# Designing a minibinder for the flagellar assembly factor FliW

The target is FliW, a flagellar assembly factor from Bacillota, and the binder is a 94-residue miniprotein. All structures and binding changes described here come from computational evaluation of predicted interfaces, not from measurement.

Target sequence: MNINTKEFGEIEIQDNDIINFKGSIYGFEKYKKYVILNNSPEDSIMYLQSVENEDLHFVIVDPYAIFPLYTPILNDEDYKNLEITKGKHNKLKYMLIAVISENMKDSVVNLKSPIVINPDNRLAVQSILQNQDYCLRYPLFQKKEDGE

Starting design: QLIDVDVELTTNEETETVTATATADDGVVFVRTYPISDDEEGDEDLEKLLEMEVDEEGLRARVRFTATGPLAIFTGIMRAIKAFKAYYRKLRAQ

Structure prediction before any mutation:
């Protein structure tokens, strides 16, 4: 099928490219079907594009590009919704929603509420991770210094 | 407007890590340290721009590019890191 997008124009997608959300992305409850688009398969930055609204996309980031020791802890509802057992959790794919500001200091990612995808069935959720130290607005850019 | 970005990549062989330090027009904007792992792939186009030197502290690389805003800056930094990790792993495999 063909869809219109603001970032990539008109594109052709296959039914097996579509990611189906159980629940929704917070604030966007009407939209359940998305595709992942990128400029290059090697990029850490991608776009989660609604197939239901051409004006809706999210910038998403590979969490390990931001936080190499990212160790998400899902809850039981996430495993149920993704239709996967805890023993197979390493098959899951994680993407962070980024908010990019003209000011680099205001550009952030959401470590606490990632998009989680089961690639075997193309189901997805937006989780609220059990990790206590993960924040909703983790900076993309920072100086090495320091805190003192 | 176009922003010049300079990414310096340095290794620590004891920890098997790479530190990326990115400098934009007004100074350092990004510093992070990443483990070097076997499951990452490089960007072949950026490998051509790597300037390599070896010194007593380990392998160093530098990537320079221009960008139009923060998304492009971040994308370029991540590409430099991926390219360097892939290149470093190839050297270690020889």
């Amino acid at each position: 099928m063909n869809i219109n997008t603001k970032e990539f124009g008109e594109i052709e997608i296959q039914d097996n490219d579509i990611i189906n959300f159980k629940g929704s992305i917070y604030g966007f409850e009407k939209y359940k079907k998305y595709v992942i688009l990128n400029n290059s398969p090697e990029d850490s930055i991608m776009y989660l594009q609604s197939v239901e609204n051409e004006d809706l996309h999210f910038v998403i980031v590979d969490p390990y590009a931001i936080f190499p020791l990212y160790t998400p802890i899902l809850n039981d509802e996430d495993y149920k919704n993704l239709e996967i057992t805890k023993g197979k959790h390493n098959k899951l794919k994680y993407m962070l929603i980024a908010v990019i500001s003209e000011n680099m200091k205001d550009s952030v990612v959401n470590l606490k509420s990632p998009i989680v995808i089961n690639p075997d069935n193309r189901l997805a959720v937006q989780s609220i991770l059990q990790n206590q130290d993960y924040c909703l607005r983790y900076p993309l850019f920072q100086k090495k210094e320091d805190g003192e | 407007q176009l922003i010049d970005v300079d990414v310096e990549l340095t290794t620590n062989e004891e920890t098997e890590t790479v530190t990326a330090t990115a400098t934009a027009d007004d100074g350092v904007v990004f510093v992070r340290t990443y483990p070097i792992s076997d499951d990452e792939e490089g960007d072949e186009d950026l490998e051509k721009l790597l300037e390599m030197e070896v010194d007593e502290e380990g392998l160093r690389a530098r990537v320079r590019f221009t960008a139009t805003g923060p998304l492009a800056i971040f994308t370029g930094i991540m590409r430099a890191i991926k390219a360097f990790k892939a290149y470093y792993r190839k050297l270690r495999a020889q």

The starting design meets FliW mainly through its third strand and second helix. On the strand, Val29 and Val31 form backbone hydrogen bonds with target Gln142, while Arg32 and Tyr34 bond to the backbone of target Ile66 and Ala65. The helix lays Pro70, Leu71, Ile73, Phe74 and Met78 across a largely hydrophobic surface that includes target Ile45, Ile66, Ile100, Met104 and Phe141. Farther along, binder Arg79 forms a salt bridge with target Asp43, and binder Lys82 bonds to the backbone of target Glu42.

1. The predicted binding call for D43N/I73A is a gain. The binder's own Asp43, in a loop, holds a negative charge close to target Glu42; the neutral Asn43 hydrogen-bonds to that glutamate instead. On the second helix, Ala73 gives up the contact of Ile73 with target Phe141 and only grazes Met104, which binder Ile3 now reaches. Relief of charge repulsion is a plausible explanation, but the two substitutions are not tested separately. Both are carried forward.

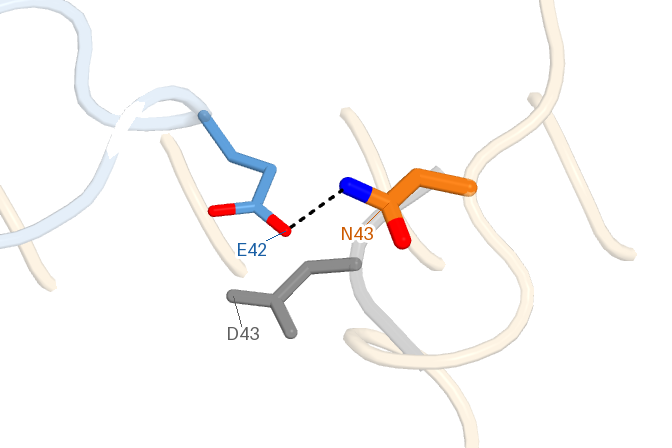
D43N beside target Glu42, with the old binder laid onto the new pose; the old side chain is gray, the new one orange and target residues blue. Dashes in these pictures mark polar contacts in a single prediction; a bond that most other predictions lack is treated as absent in the text.

2. R32Y appears, in the model, to impair binding. On the third strand, Arg32 donates hydrogen bonds to the backbone of target Ile66, Pro139 and Leu140. Tyrosine keeps only the bond to Ile66, although it adds contact with target Pro68. A long side chain with several donors can probably tie these two target segments together in a way that a single hydroxyl cannot. Arg32 stays.

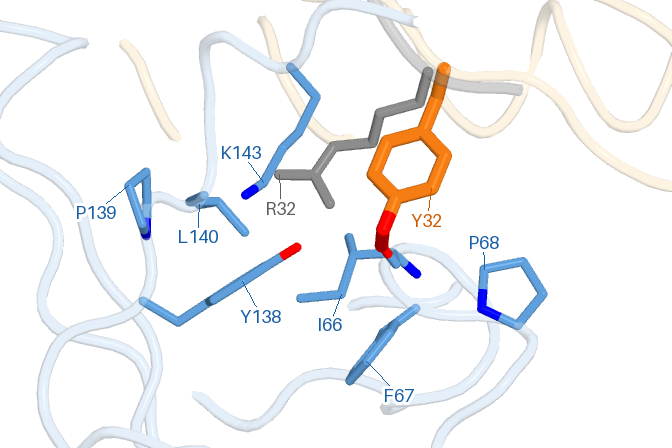
R32Y with target Ile66, Pro68, Pro139 and Leu140.

3. What F74Y/K82Y produces is much weaker predicted binding. Binder Phe74 sits among target Ile45, Val61, Ile66, Leu140 and Phe141. Tyrosine loses Val61 and brings a hydroxyl into nonpolar surroundings. Binder Tyr82 makes only glancing contacts, where lysine bonds to target Ser44 and the Glu42 backbone. Either change could be costly, and neither is kept.

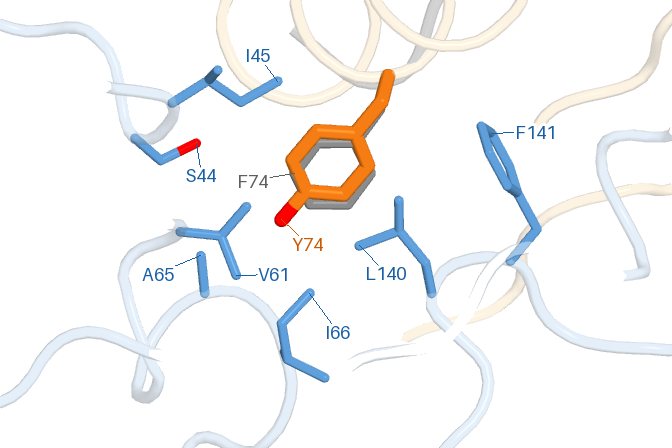
F74Y among target Ile45, Val61, Ile66, Leu140 and Phe141.

4. The computed effect of V28T on binding is favorable. Val28, on the third strand, only brushes target Lys143, whereas Thr28 lies against target Met104, Lys105 and Phe141. Elsewhere, binder Phe30 gains contact with target Ile66 and binder Leu71 with target Tyr47, while binder Ile3 and Val29 leave Met104 and Arg32 loses its bond to target Pro139. Threonine and valine are nearly the same size, so the benefit may come from a small reseating of the binder. Thr28 joins the best design so far.

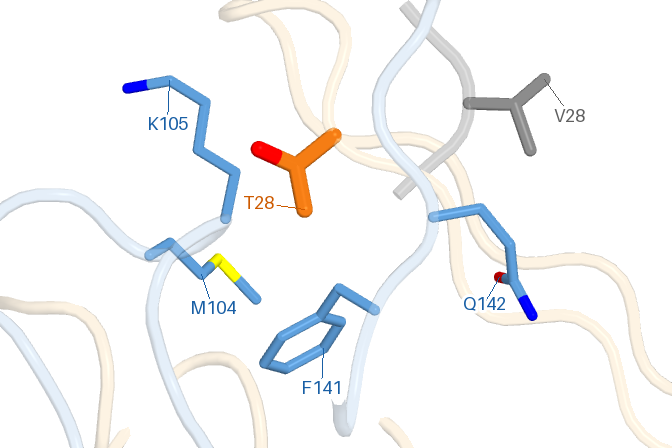
V28T near target Met104, Lys105 and Phe141, with the old binder laid onto the new pose.

5. For the F74V/M78E mutant, the predicted strength of binding shrinks sharply. No reliable complex emerges, so only the old contacts can guide interpretation. Binder Phe74 touches target Ile45, Ile66, Ile100, Leu140 and Phe141, and Met78, one helical turn along, rests on target Ser44 and Ile45. Valine would probably leave a cavity, and glutamate would put a charge beside it. The pair is discarded.

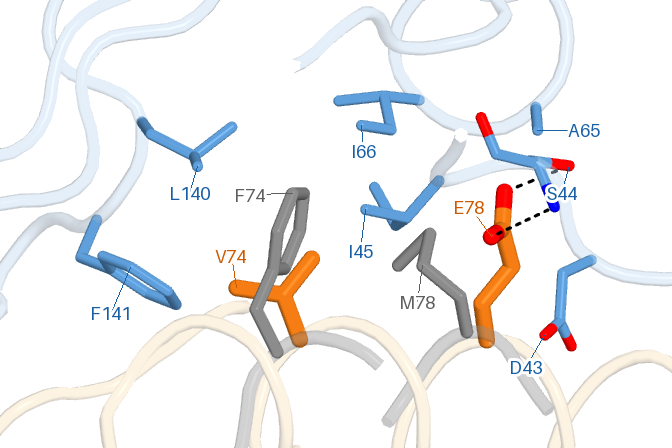
F74V/M78E with target Ser44, Ile45, Ile66, Leu140 and Phe141.

6. In the computational screen, R79H is predicted to weaken binding. The salt bridge from binder Arg79 to target Asp43 becomes a hydrogen bond, and several hydrophobic contacts along the interface are rearranged. Histidine is shorter and mostly uncharged at neutral pH, which probably makes it a poorer partner for a carboxylate. Arginine is retained.

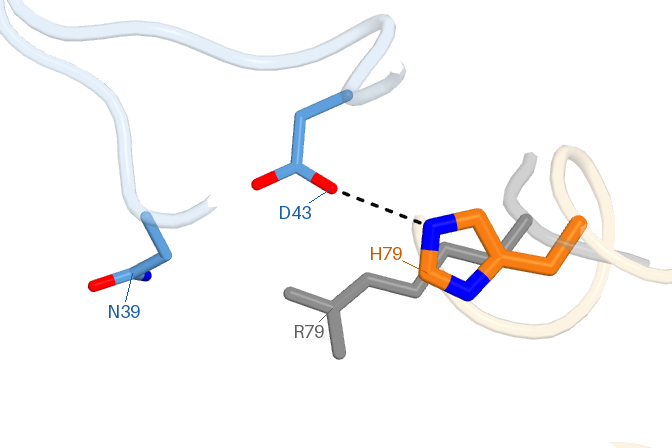
R79H near target Asn39 and Asp43.

7. The modelled binding call for F30S/L46F is a loss. On the third strand, Phe30 spans target Ile66 and Phe141. Serine still touches Phe141 and bonds to the backbone of target Gln142, but no longer reaches Ile66. The strand's backbone pairing with Gln142 also passes from binder Val29 to Val31. Position 46, on the first helix, has no lasting contact with FliW as either residue, so the missing ring at 30 is the likelier cause, though it is not isolated. Neither substitution is adopted.

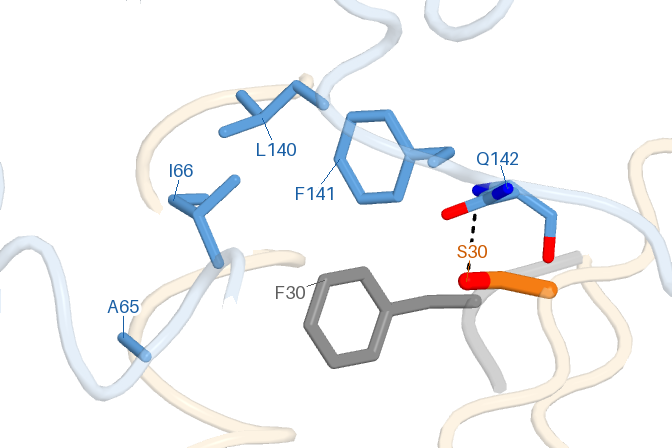
F30S with target Ile66, Phe141 and Gln142.

8. A24I/E47V/A72E/M78L is predicted to improve binding. On the second strand, Ile24 settles against target Met104, which alanine hardly reaches; binder Ile3 also returns to that methionine as Thr28 leaves it. Binder Leu78 keeps the contacts of Met78 with target Ser44 and Ile45 and adds Ala65 and Ile66. Binder positions 47 and 72 stay clear of the target. Fuller coverage of two hydrophobic patches would account for the gain, but no single substitution can claim it. All four are carried forward.

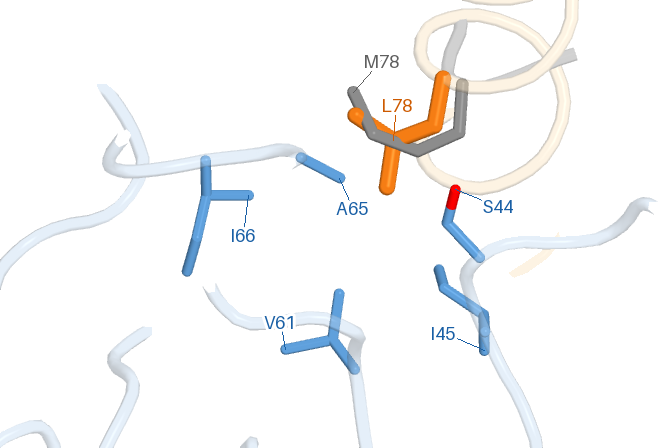
M78L with target Ser44, Ile45, Ala65 and Ile66.

9. With R32I/P70V/L78I/R79I, the model produces far weaker binding, and the binder finds no dependable placement. Isoleucine can supply neither the hydrogen bonds of binder Arg32 nor the salt bridge of Arg79. The mutant also replaces binder Pro70, which lies against target Ser101, Glu102 and Met104, and puts β-branched residues, generally less suited to helices, at three helical positions. The causes cannot be separated, and the set is dropped.

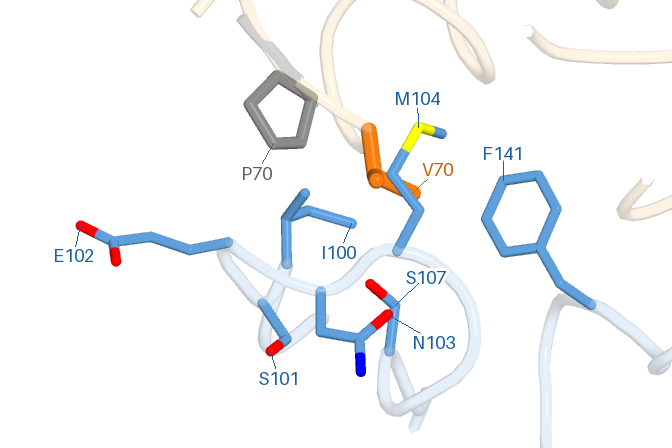
P70V near target Ser101, Glu102 and Met104, with the mutant laid onto the earlier design's pose.

10. The predicted effect of T28D/L71I/L78K/R79H is strongly unfavorable. Again there is no trustworthy complex to inspect. Charges replace binder Thr28, next to target Phe141, and Leu78, next to target Ile45 and Ile66. Isoleucine alters the shape of binder residue 71, where leucine fits among target Ile45, Tyr47, Val59 and Ile100. R79H is already unfavorable alone, and the others may add to its cost. None is kept.

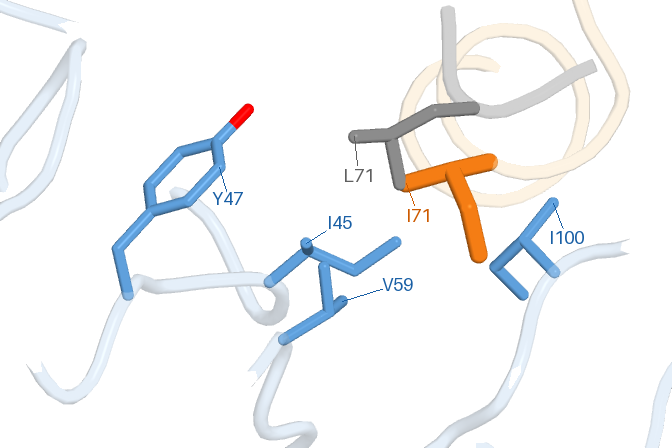
L71I among target Ile45, Tyr47, Val59 and Ile100, with the mutant laid onto the earlier design's pose.

11. For the R32H/K82I mutant, computed binding strength falls steeply. Binder His32, like the earlier tyrosine, bonds to the backbone of target Ile66 but not to Leu140. Binder Ile82 cannot donate the hydrogen bond that lysine makes to the backbone of target Glu42. The interface thus loses polar anchors at two separate sites, which a new contact between binder Ile77 and target Phe141 apparently does not offset. The best design so far stands.

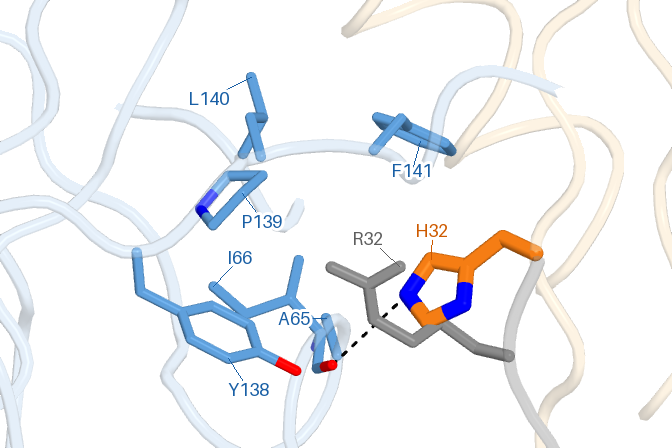
R32H with target Ile66, Pro139 and Leu140.

12. In the screen, Y34F/L71K/F74L/R79Q is predicted to weaken binding. Lacking a hydroxyl, binder Phe34 loses the bond to the backbone of target Ala65. Lys71 finds a salt bridge with target Glu7 and a hydrogen bond with Tyr47, but gives up Ile45 and Val59. Leu74 touches only target Ile45, and Gln79 reduces the salt bridge with target Asp43 to a hydrogen bond. The new polar contacts seem insufficient to repay these losses, and the mutant is set aside.

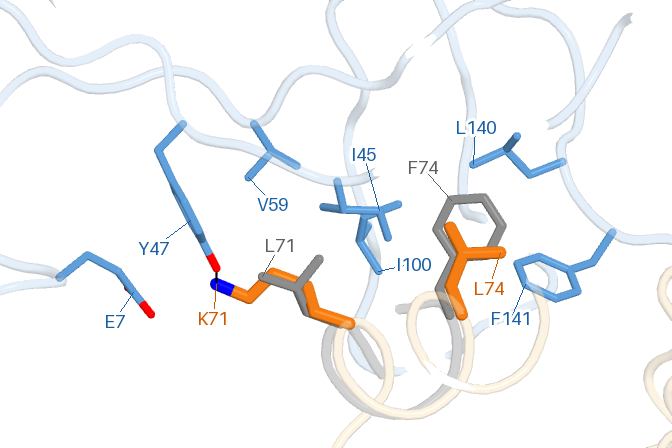
F74L/L71K with target Glu7, Ile45, Tyr47, Ile100 and Phe141.

13. The predicted call for I24M/L46F/F74W/L78A is a large loss of binding. Binder Met24 adds contact with target Phe141, and Phe46 meets target Glu42. However, Trp74 reaches target Ala65 while losing Ile100 and Phe141, and Ala78 keeps only a faint contact with target Ser44. A larger ring beside a smaller neighbor probably fits this surface less well than phenylalanine and leucine do. All four substitutions are left behind.

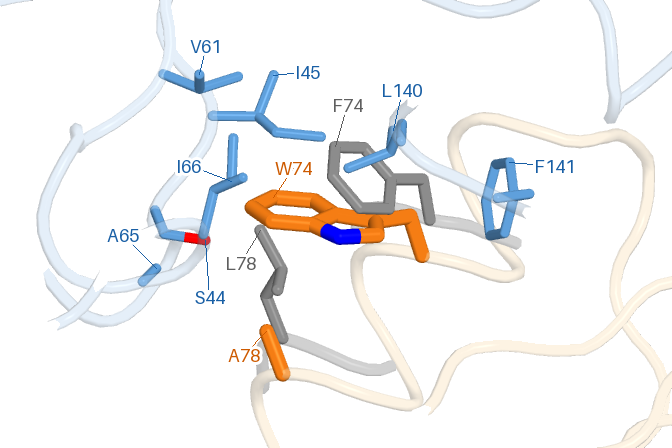
F74W/L78A with target Ser44, Ile45, Ala65, Ile66 and Phe141.

14. D4T/V31P appears to have essentially no effect on modelled binding. Binder position 4, on the first strand, is out of contact before and after. Val31 has no persistent target contact in the best design so far, and proline adds one with target Gln142. Proline lacks a backbone NH, but may be tolerated because binder Val29 provides the pairing with Gln142. The pair is not adopted.

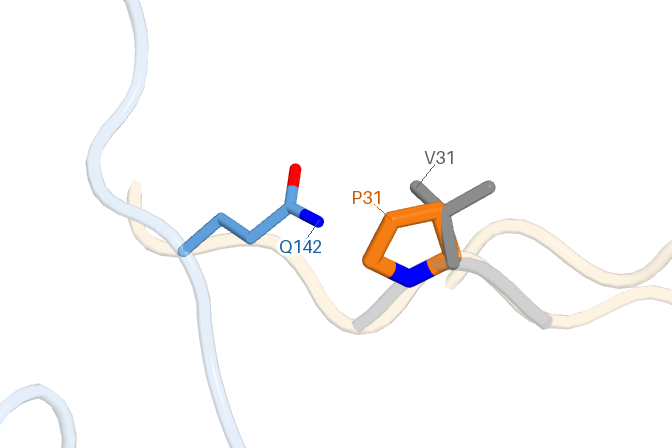
V31P beside target Gln142.

15. What T21V produces is practically unaltered predicted binding. Neither threonine nor valine at this position on the binder's second strand engages FliW, and both generally suit a strand. The same exchange in reverse matters at position 28, which shows how much depends on location. Thr21 remains.

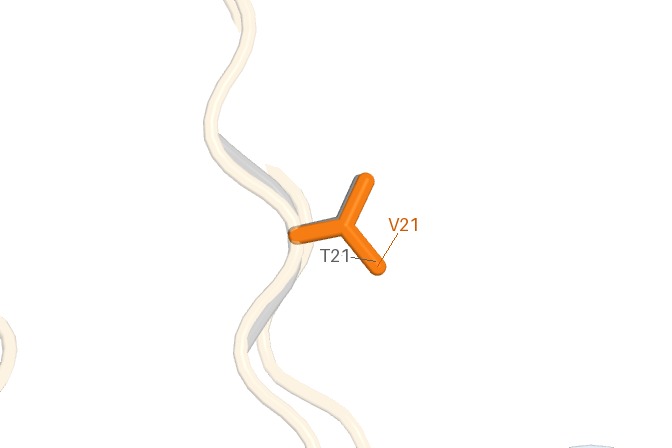
T21V, with no target residue close enough to be drawn.

16. The computed effect of I24E/R32P/N43D/L46D on binding is strongly unfavorable. Binder Glu24 largely withdraws from target Met104, and Pro32 loses both of the arginine's hydrogen bonds. Binder Gly27 also loses its backbone bond with target Lys144, suggesting a wider disturbance of the third strand. The aspartates at binder positions 43 and 46 add negative charge near target Glu42, although they scarcely touch it. The mutant is discarded.

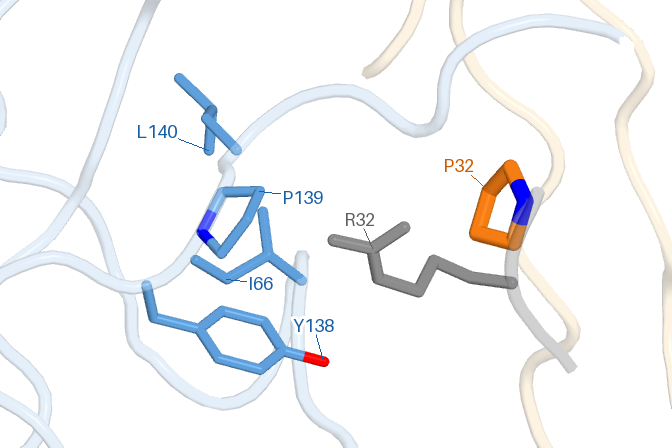
R32P with target Ile66, Pro139 and Leu140.

17. For the L46N/P70R/T75Y/K82Y mutant, predicted binding strength drops greatly. Binder Arg70 adds a bond to the backbone of target Ile100. Tyr75, replacing a threonine that makes little contact, lies against target Ser44, Ile45 and Val59 and bonds to Ser44 and the Ile60 backbone. Binder Asn46 remains marginal. Against these gains, Tyr82 loses the bond to target Glu42, binder Leu71 leaves target Ile45, and binder Ile3 and Ala73 leave Met104. The contacts do not readily explain so large a loss. Nothing is carried forward.

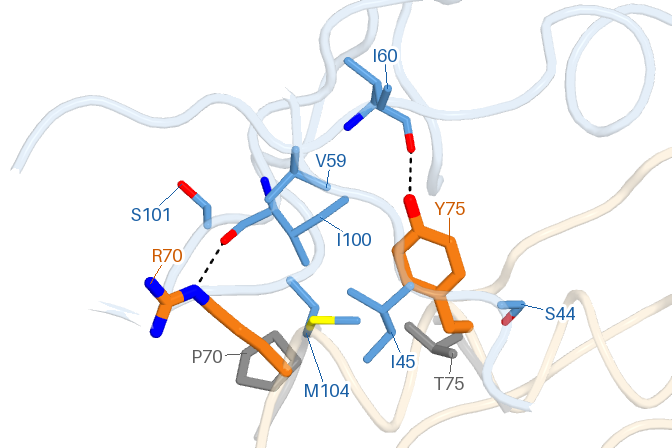
P70R/T75Y with target Ser44, Ile45, Val59, Ile60 and Ile100.

18. I24M/Y34W/P35V/L46A is predicted to weaken binding. Binder Met24 again reaches target Phe141, and Trp34 preserves the tyrosine's bond to the Ala65 backbone and its contact with target Pro68. Val35 and Ala46 lose only light contacts, with target Pro68 and Glu42 respectively, and binder Val29 no longer rests against target Gln142. These modest changes leave the cause unclear. The substitutions are not kept.

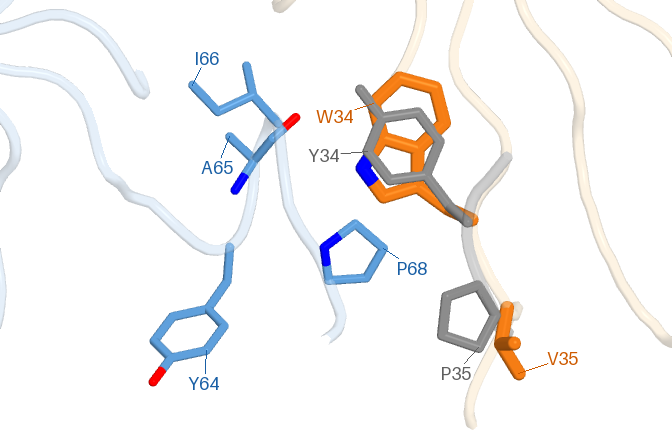
Y34W/P35V near target Ala65, Ile66 and Pro68.

The best design overall is mutant 8, which carries A24I/V28T/D43N/E47V/A72E/I73A/M78L relative to the start. Its interface is modelled with confidence, and its predicted binding is far better than that of the starting design.

Final design: QLIDVDVELTTNEETETVTATATIDDGTVFVRTYPISDDEEGNEDLVKLLEMEVDEEGLRARVRFTATGPLEAFTGILRAIKAFKAYYRKLRAQ

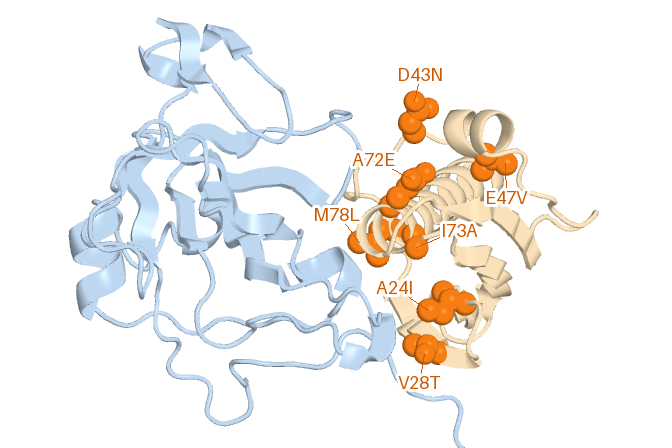
The final complex, with the target pale blue, the binder pale orange and side chains that differ from the start as orange spheres.

Against FliW, the predictions favor a helix with well-fitted hydrophobic side chains: Leu71 among target Ile45, Tyr47, Val59 and Ile100; Phe74 between target Ile45, Ile66 and Phe141; and Leu78 over target Ala65 and Ile66. Binder Ile3, Ile24, Pro70 and Ala73 gather around target Met104. Alongside, they favor a strand that pairs with the backbone of target Gln142 and Lys144, with threonine at 28, a phenyl ring at 30 and a hydrogen-bonding aromatic at 34.

The clearest evidence, from single substitutions, supports binder Thr28, Arg32 for bonding to the backbone of target Ile66 and Leu140, and Arg79 for pairing with target Asp43. Evidence from combined substitutions also favors lysine at 82 and a neutral residue at binder position 43, both near target Glu42. The predictions argue against giving up these polar anchors, resizing Phe74, or placing charges on the hydrophobic face, and they give no reason to expect that extra contacts alone will strengthen binding.